Researcher: The target is UPF0102 protein H9943_09415, from Oscillospiraceae.

Target sequence: MDARTLGAYGESLAAAYYRKQGFEIITANYRTRMGEVDLIVSNGKLLIFVEVKARSRGALAPGRCAVTKSKQRRVIAAAKAYLASHPEWDCAMRFDVYEVTQRGMDYEEICIENAFMV

Starting minibinder: MKEEEAIALFSLFKRALEEKGVRNYEAPLEFRDGKIKLFFRVHPAGENAEEQVEFAKNLYEKYLKRLESEKNVELKFEEEIR

Computed backbone of the complex, before any changes:
């Protein structure tokens, strides 16, 4: 699977994961001039901003995908913009990273809760 | 159309835009009441803005236009050149 297709599939896998955990998908691909976030999900009490990282591991041992400080700032900026335009959200918030690693025909999925903070 | 399918398809569209350097756009997917809203807005600036709009239009037609026939999908495409 090429990198573009793997990334798209990873985002759909993340959405499926959060739905199984009892969350609704509120929006995807939220972008502003200052930043972007892949998924925004909620269960009514918790609003989660999700960054999805998808990788293929053809020959090397698995490694954890770190989200750079620059990317963290962009996700936080997008979250702030979203909240400013949606004042109805008065609840706990969290930033997650959803990691998808393709290993041949198999996929490993890891949800990293509270991966970074404001 | 299922939400996961829309997310995957739109992610392919987004990644194709970015591979060609088209980065001045908003394209949120919104999910409400069993409906999927796809609002795409491209707003490039600079000397290649018209070329980027034309590319985005062609890519929209390639990947997203077919969704006009889906009962639960609302599509919108907007462009703005400075």
């Amino acid at each position: 699977m090429d990198a573009r297709t793997l990334g798209a599939y990873g985002e759909s896998l993340a959405a499926a994961y959060y739905r199984k955990q009892g969350f609704e998908i509120i929006t995807a691909n939220y972008r502003t001039r200052m930043g972007e976030v892949d998924l925004i999900v909620s269960n009514g009490k918790l609003l989660i901003f999700v960054e999805v990282k998808a990788r293929s591991r053809g020959a090397l041992a698995p490694g954890r995908c770190a989200v750079t400080k620059s990317k963290q700032r962009r996700v936080i900026a997008a979250a702030k913009a979203y909240l400013a335009s949606h004042p109805e959200w008065d609840c706990a918030m969290r930033f997650d990273v959803y990691e998808v690693t393709q290993r041949g025909m198999d996929y490993e999925e890891i949800c990293i809760e509270n991966a970074f903070m404001v | 159309m299922k939400e996961e399918e829309a997310i995957a398809l739109f992610s392919l569209f987004k990644r194709a835009l970015e591979e060609k350097g088209v980065r001045n756009y908003e394209a949120p997917l919104e999910f409400r009441d069993g409906k999927i809203k796809l609002f795409f807005r491209v707003h490039p600036a600079g000397e290649n803005a018209e070329e980027q709009v034309e590319f985005a239009k062609n890519l929209y037609e390639k990947y997203l236009k077919r969704l006009e026939s889906e009962k639960n999908v609302e599509l919108k495409f907007e462009e703005e050149i400075r």

Modeller: All structures and effects on binding here are computed predictions, not measurements.

Researcher: In the binder's first strand, F31 rests against target I25 and T27 and pairs backbones with I26. Which way does F31N shift predicted affinity?

Modeller: Sharply downward, with no reliable pose for the mutant. Asparagine could still pair through its backbone, so the likely problem is a small polar group replacing a hydrophobic ring.

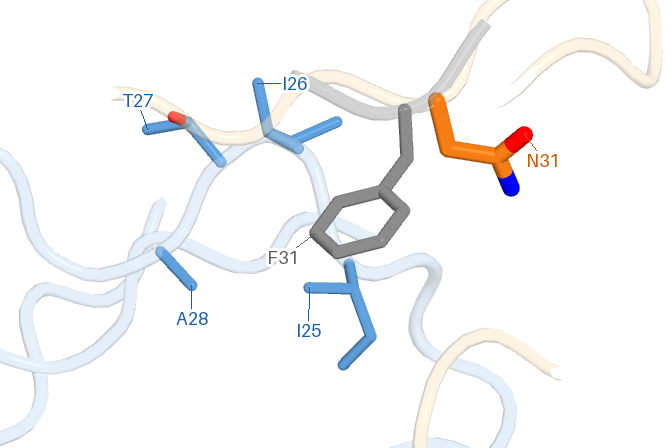
F31N beside target I25, I26 and T27, with the old side chain gray, the new one orange and target residues blue. Throughout, dashed lines are the polar contacts of just the one model drawn; the text follows the consensus of the predictions, so the two can differ.

Researcher: R15, in the binder's first helix, touches target R4 and G7 and forms a salt bridge with E11. Is R15K a predicted downgrade from the starting design, our reference?

Modeller: Yes, a downgrade. Lysine retains only the contact with R4. The charge is the same, so arginine's reach and broad, flat tip probably matter.

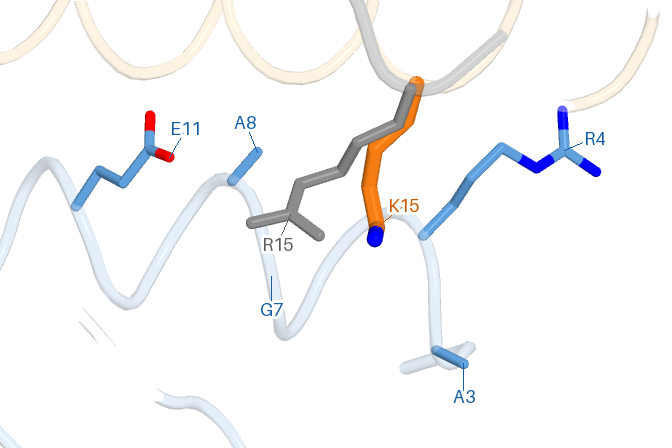
R15K with target R4, G7 and E11.

Researcher: The binder's strand residue L29 packs against target A28 and hydrogen-bonds to it backbone to backbone. How does predicted affinity change with L29V?

Modeller: It rises, and this mutant becomes the reference. Valine keeps both interactions, while binder F31 loses touch with target T27. The contacts don't explain the gain.

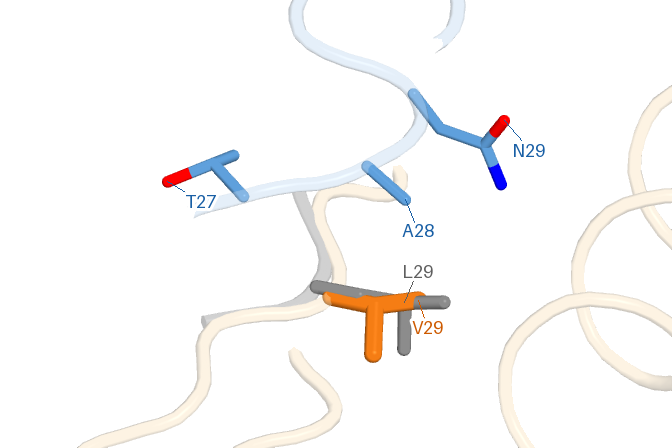
L29V with target T27, A28 and N29.

Researcher: Binder A16 grazes target R4, E19 forms a salt bridge with R4, R23's backbone bonds to R31, and E30 brushes I26 and T27. Does combining A16E, E19A, R23K and E30A improve predicted binding?

Modeller: No, it is a large regression. E16 and A19 both touch target R4 without a salt bridge, while K23 and A30 behave like their predecessors. The lost charge pair may contribute, but no mutation is isolated.

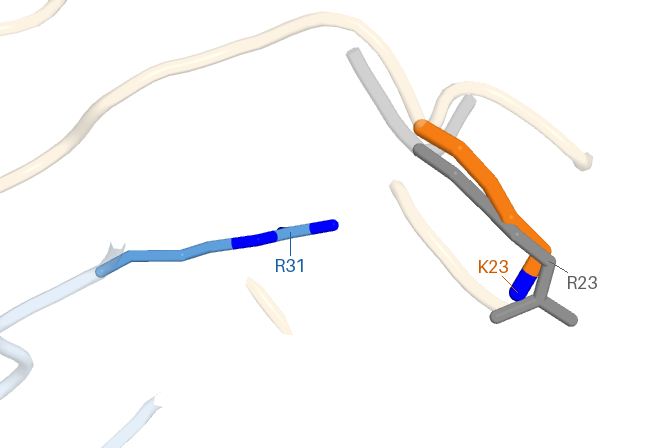
R23K with target R31.

Researcher: Binder K14 forms salt bridges with target E11 and D38 and both touches and hydrogen-bonds to N29, while V29 pairs with A28. What is the expected outcome of K14Y with V29L?

Modeller: Binding is likely much impaired. Y14 hydrogen-bonds to target E11 and touches N29, but the salt bridges disappear. L29 keeps the pairing and adds a backbone bond to target T27. Removing a positive charge near acidic residues may hurt, though the mutant also undoes L29V.

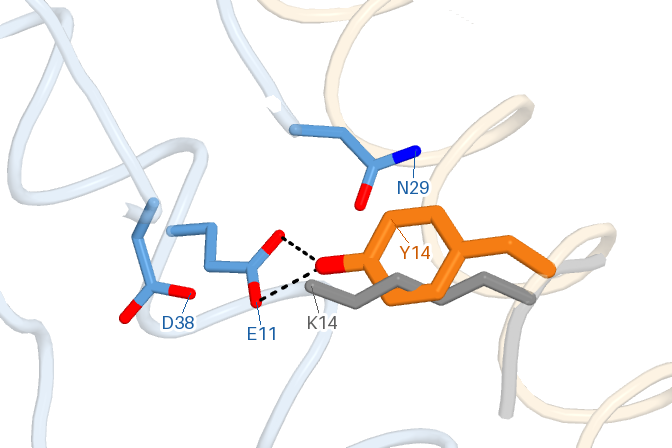
K14Y with target E11, N29 and D38.

Researcher: The binder's helical A8 touches the target's own A8, and its strand residue A27 hardly reaches target A28 and N29. Where do A8Y and A27T push predicted binding?

Modeller: Upward, and both carry forward. Y8 spreads over target T5, A8 and Y9, and T27's backbone bonds to N29. The ring plausibly buries more of the target helix, and threonine suits a strand, but their shares can't be separated.

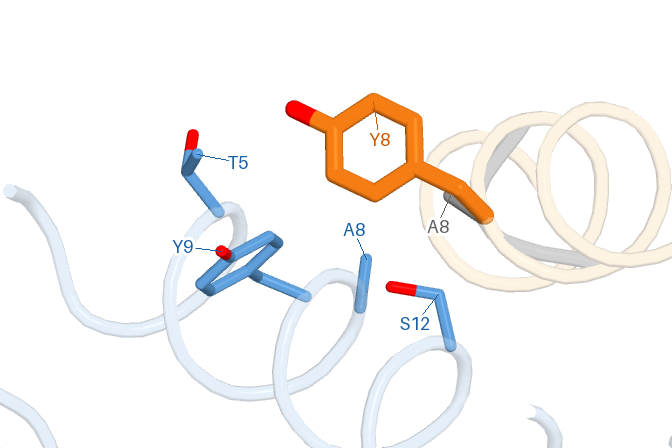
A8Y with target T5, A8, Y9 and S12.

Researcher: Binder E3 forms a salt bridge with target R19, and Y8 covers that helical patch. Y25 lies against target R31 and bonds to it through the backbone, while E26 only skims it. Which way do E3D, Y8F, Y25R and E26Y shift predicted affinity?

Modeller: Steeply downward. D3 and F8 preserve their contacts, and Y26 meets target N29 and R31. But R25 scarcely touches R31, and binder K14 loses its salt bridges. Placing arginine beside arginine is a plausible cause, though untested alone.

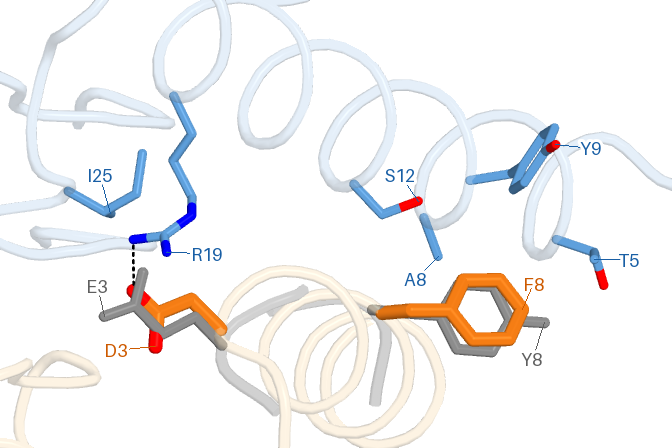
Y8F and E3D with target T5, A8, Y9 and R19.

Researcher: In the binder's first helix, E4 touches target A16 and forms a salt bridge with R19, while I7 nestles against E11, A28 and L39. Is E4Q with I7M a predicted downgrade?

Modeller: Yes, a large one. Q4 touches only target S12, M7 meets S12 and A28, and binder R23 and Y25 lose their backbone bonds to R31. The missing charge or the replacement of compact isoleucine with flexible methionine could be responsible.

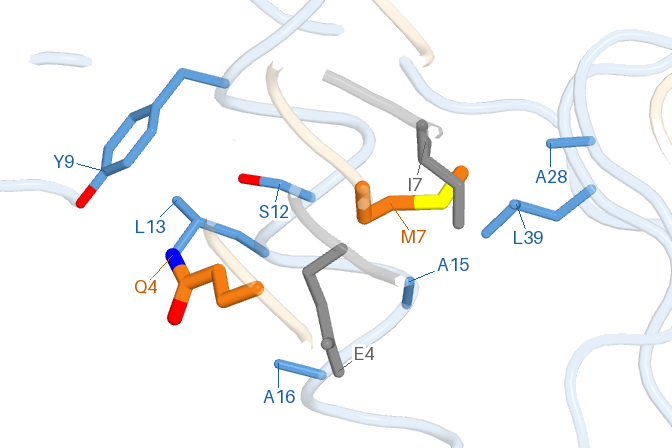
I7M and E4Q with target S12, A16, A28 and L39.

Researcher: Binder E3 pairs with target R19, Y8 covers T5, A8 and Y9, K14 pairs with E11 and D38, and F31 sits against I25 and bonds to I26. What happens to predicted affinity with E3F, Y8R, K14Y and F31W?

Modeller: It falls steeply, and no dependable pose emerges. Changing charge or bulk at so many contact sites may be too disruptive, but there are no contacts to show which change matters.

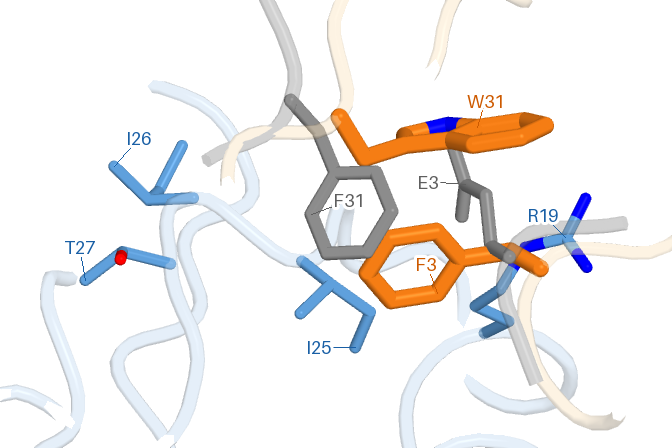
F31W and E3F with target R19, I25, I26 and T27.

Researcher: Binder R23 bonds through its backbone to target R31, P28 grazes A28 and N29, V29 pairs with A28, and the terminal R82 has no lasting contact. Do R23T, P28D, V29L and R82E together improve predicted binding?

Modeller: Yes, and this mutant is the new reference. T23 keeps the backbone bond, D28 meets target Y30, L29 packs against A28, and E82 forms a salt bridge with R33. Binder K14 trades target E11 and D38 for E36. Added negative charge may suit this arginine-rich stretch, and removing proline may help the strand, but credit belongs to the set. Valine at 29 is evidently dispensable here.

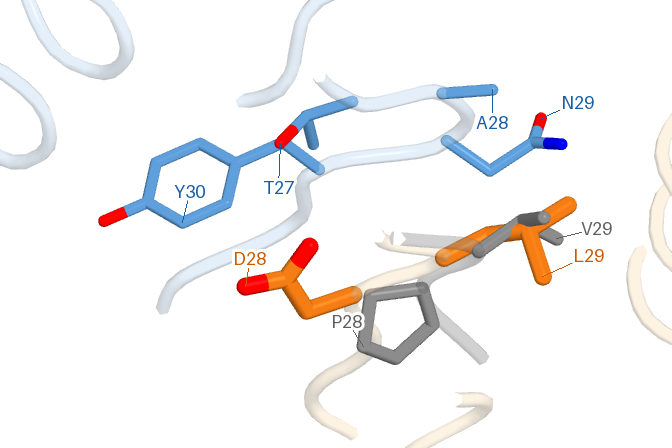
V29L and P28D with target A28, N29 and Y30.

Researcher: H43, in a binder loop, leans on target R33. What is the expected outcome of H43F?

Modeller: Binding is likely comparable, so histidine stays. Phenylalanine makes the same contact, suggesting that either flat ring can lie against the arginine.

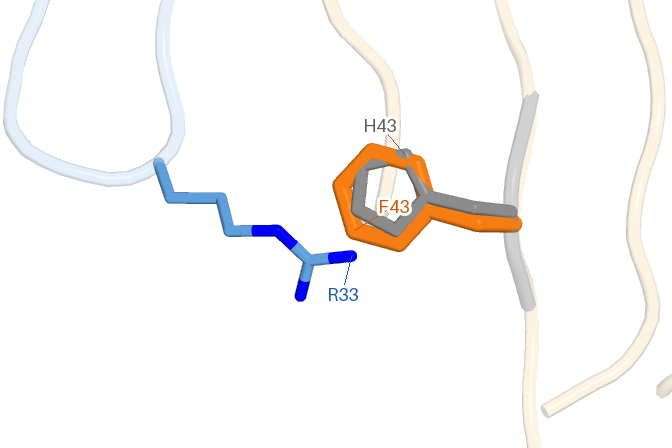
H43F with target R33.

Researcher: The binder's helical A16 only brushes target R4. Where does A16G push predicted binding?

Modeller: It stays about where it is, and the reference stands. Glycine is just as remote from R4, so the methyl group probably adds little to the interface.

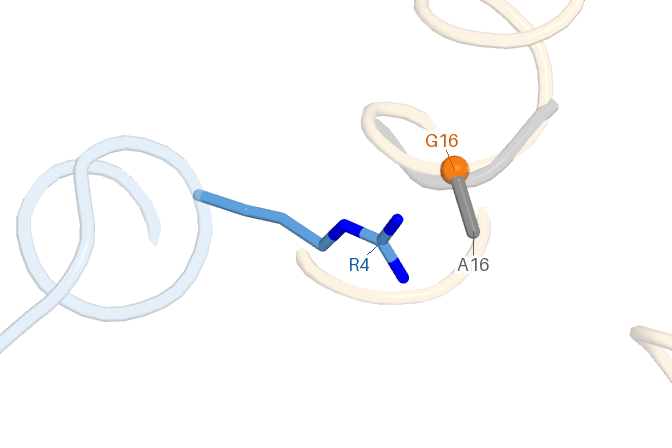
A16G with target R4.

Researcher: Binder E3 still has its salt bridge with target R19. Which way does E3V shift predicted affinity?

Modeller: Neither way, so glutamate stays. Valine packs against target R19 and I25 instead. That may offset the lost salt bridge, or the bridge may be worth little.

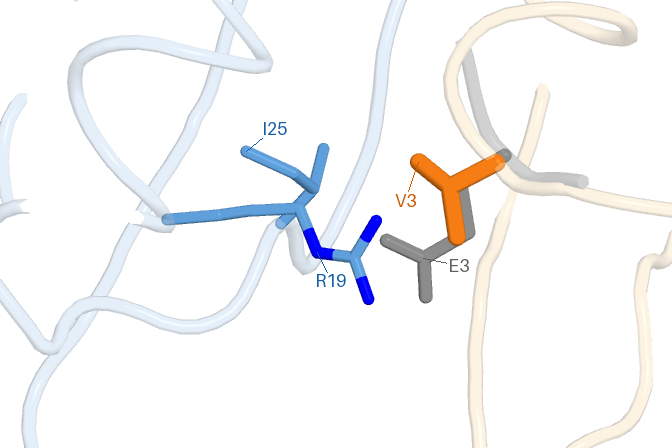
E3V with target R19 and I25.

Researcher: Binder L29 again packs against target A28 and pairs with its backbone. Is L29I a predicted downgrade?

Modeller: No, essentially a lateral move, and leucine stays. Isoleucine keeps both interactions and also touches target N29. The backbone pairing seems to tolerate different hydrophobic shapes.

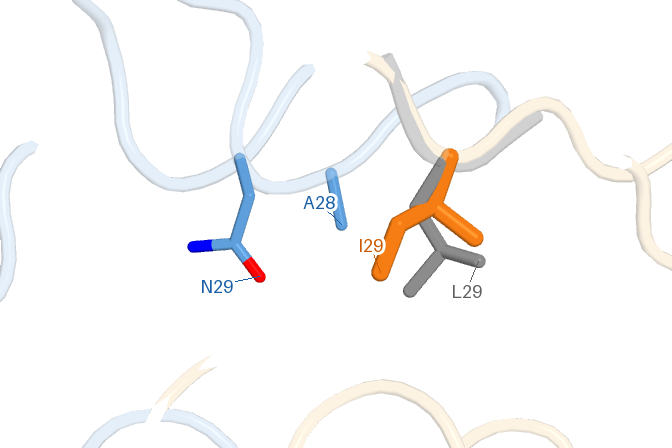
L29I with target A28 and N29.

Researcher: Binder E3 pairs with target R19, T27 hydrogen-bonds to the backbones of N29 and R31, L29 pairs with A28, and E30 skims I26 and T27. How does predicted affinity respond to E3D, T27S, L29M and E30R?

Modeller: It holds steady, and none is kept. D3 retains the salt bridge, S27 the hydrogen bonds and M29 the pairing, while R30 remains peripheral. Preserving the acid, the hydroxyl and the hydrophobic character probably suffices.

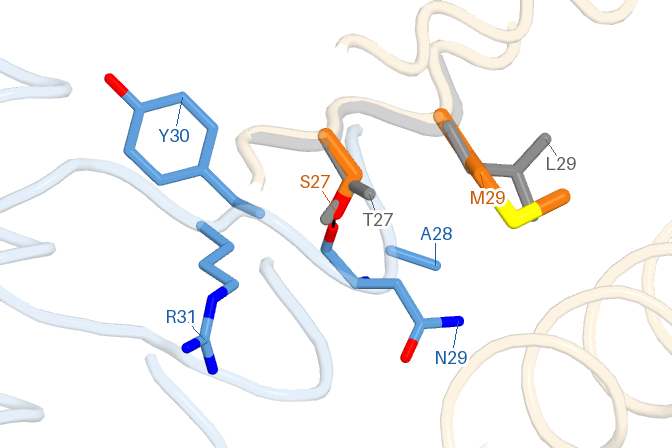
L29M and T27S with target A28, N29 and R31.

Researcher: The binder's helical E19 forms a salt bridge with target R4. Does E19D improve predicted binding?

Modeller: No, it is neither better nor worse, so E19 remains. Aspartate still reaches R4, perhaps because the flexible arginine accommodates a shorter acid.

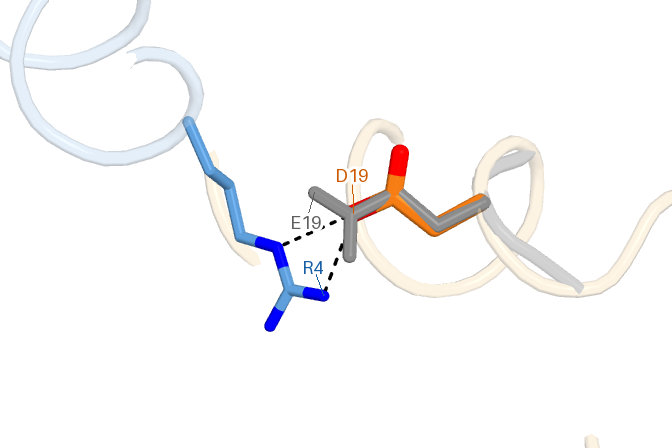
E19D with target R4.

Researcher: Which design is best overall?

Modeller: The one carrying A8Y, R23T, A27T, P28D and R82E, with leucine restored at 29. It has a confidently modelled interface and is predicted to bind far better than the start.

Final sequence: MKEEEAIYLFSLFKRALEEKGVTNYETDLEFRDGKIKLFFRVHPAGENAEEQVEFAKNLYEKYLKRLESEKNVELKFEEEIE

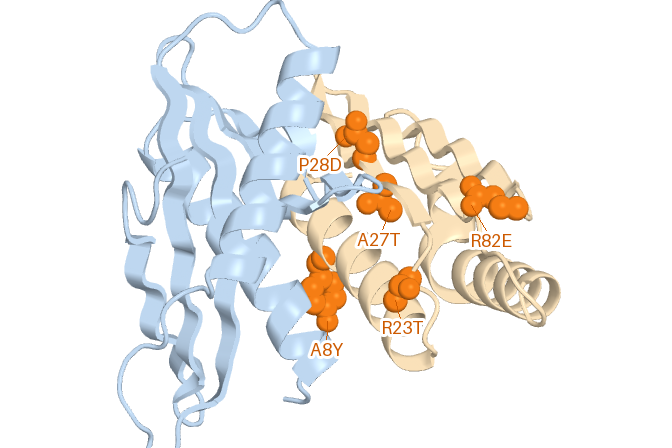
The final complex, with the target pale blue, the binder pale orange and side chains that differ from the start as orange spheres.

Researcher: What does this target want from a binder?

Modeller: The predictions favor a helix lying along the target's first helix, beside a strand that pairs with target I26, A28 and R31. The clearest side-chain preferences are binder F31 against target I25 and binder R15 against E11. Avoid a small polar residue at 31, and even lysine at 15.

Evidence from combined mutations is less direct. On the binder's helix, it favors an acid at 4 facing target R19, isoleucine at 7, tyrosine at 8 over T5, A8 and Y9, and lysine at 14 near the target's acids. Position 19 takes either acid opposite target R4. Further along, the predictions favor binder Y25 against target R31, a small hydroxyl side chain at 27, a hydrophobic residue at 29, and T23, D28 and E82 together around target Y30 to R33.

Binder positions 3, 16 and 43 tolerate some change without a predicted gain. Be wary of removing the charges at 4, 14 or 19, or putting arginine at 25, since every mutant that does so is predicted to bind much worse, albeit always alongside other mutations.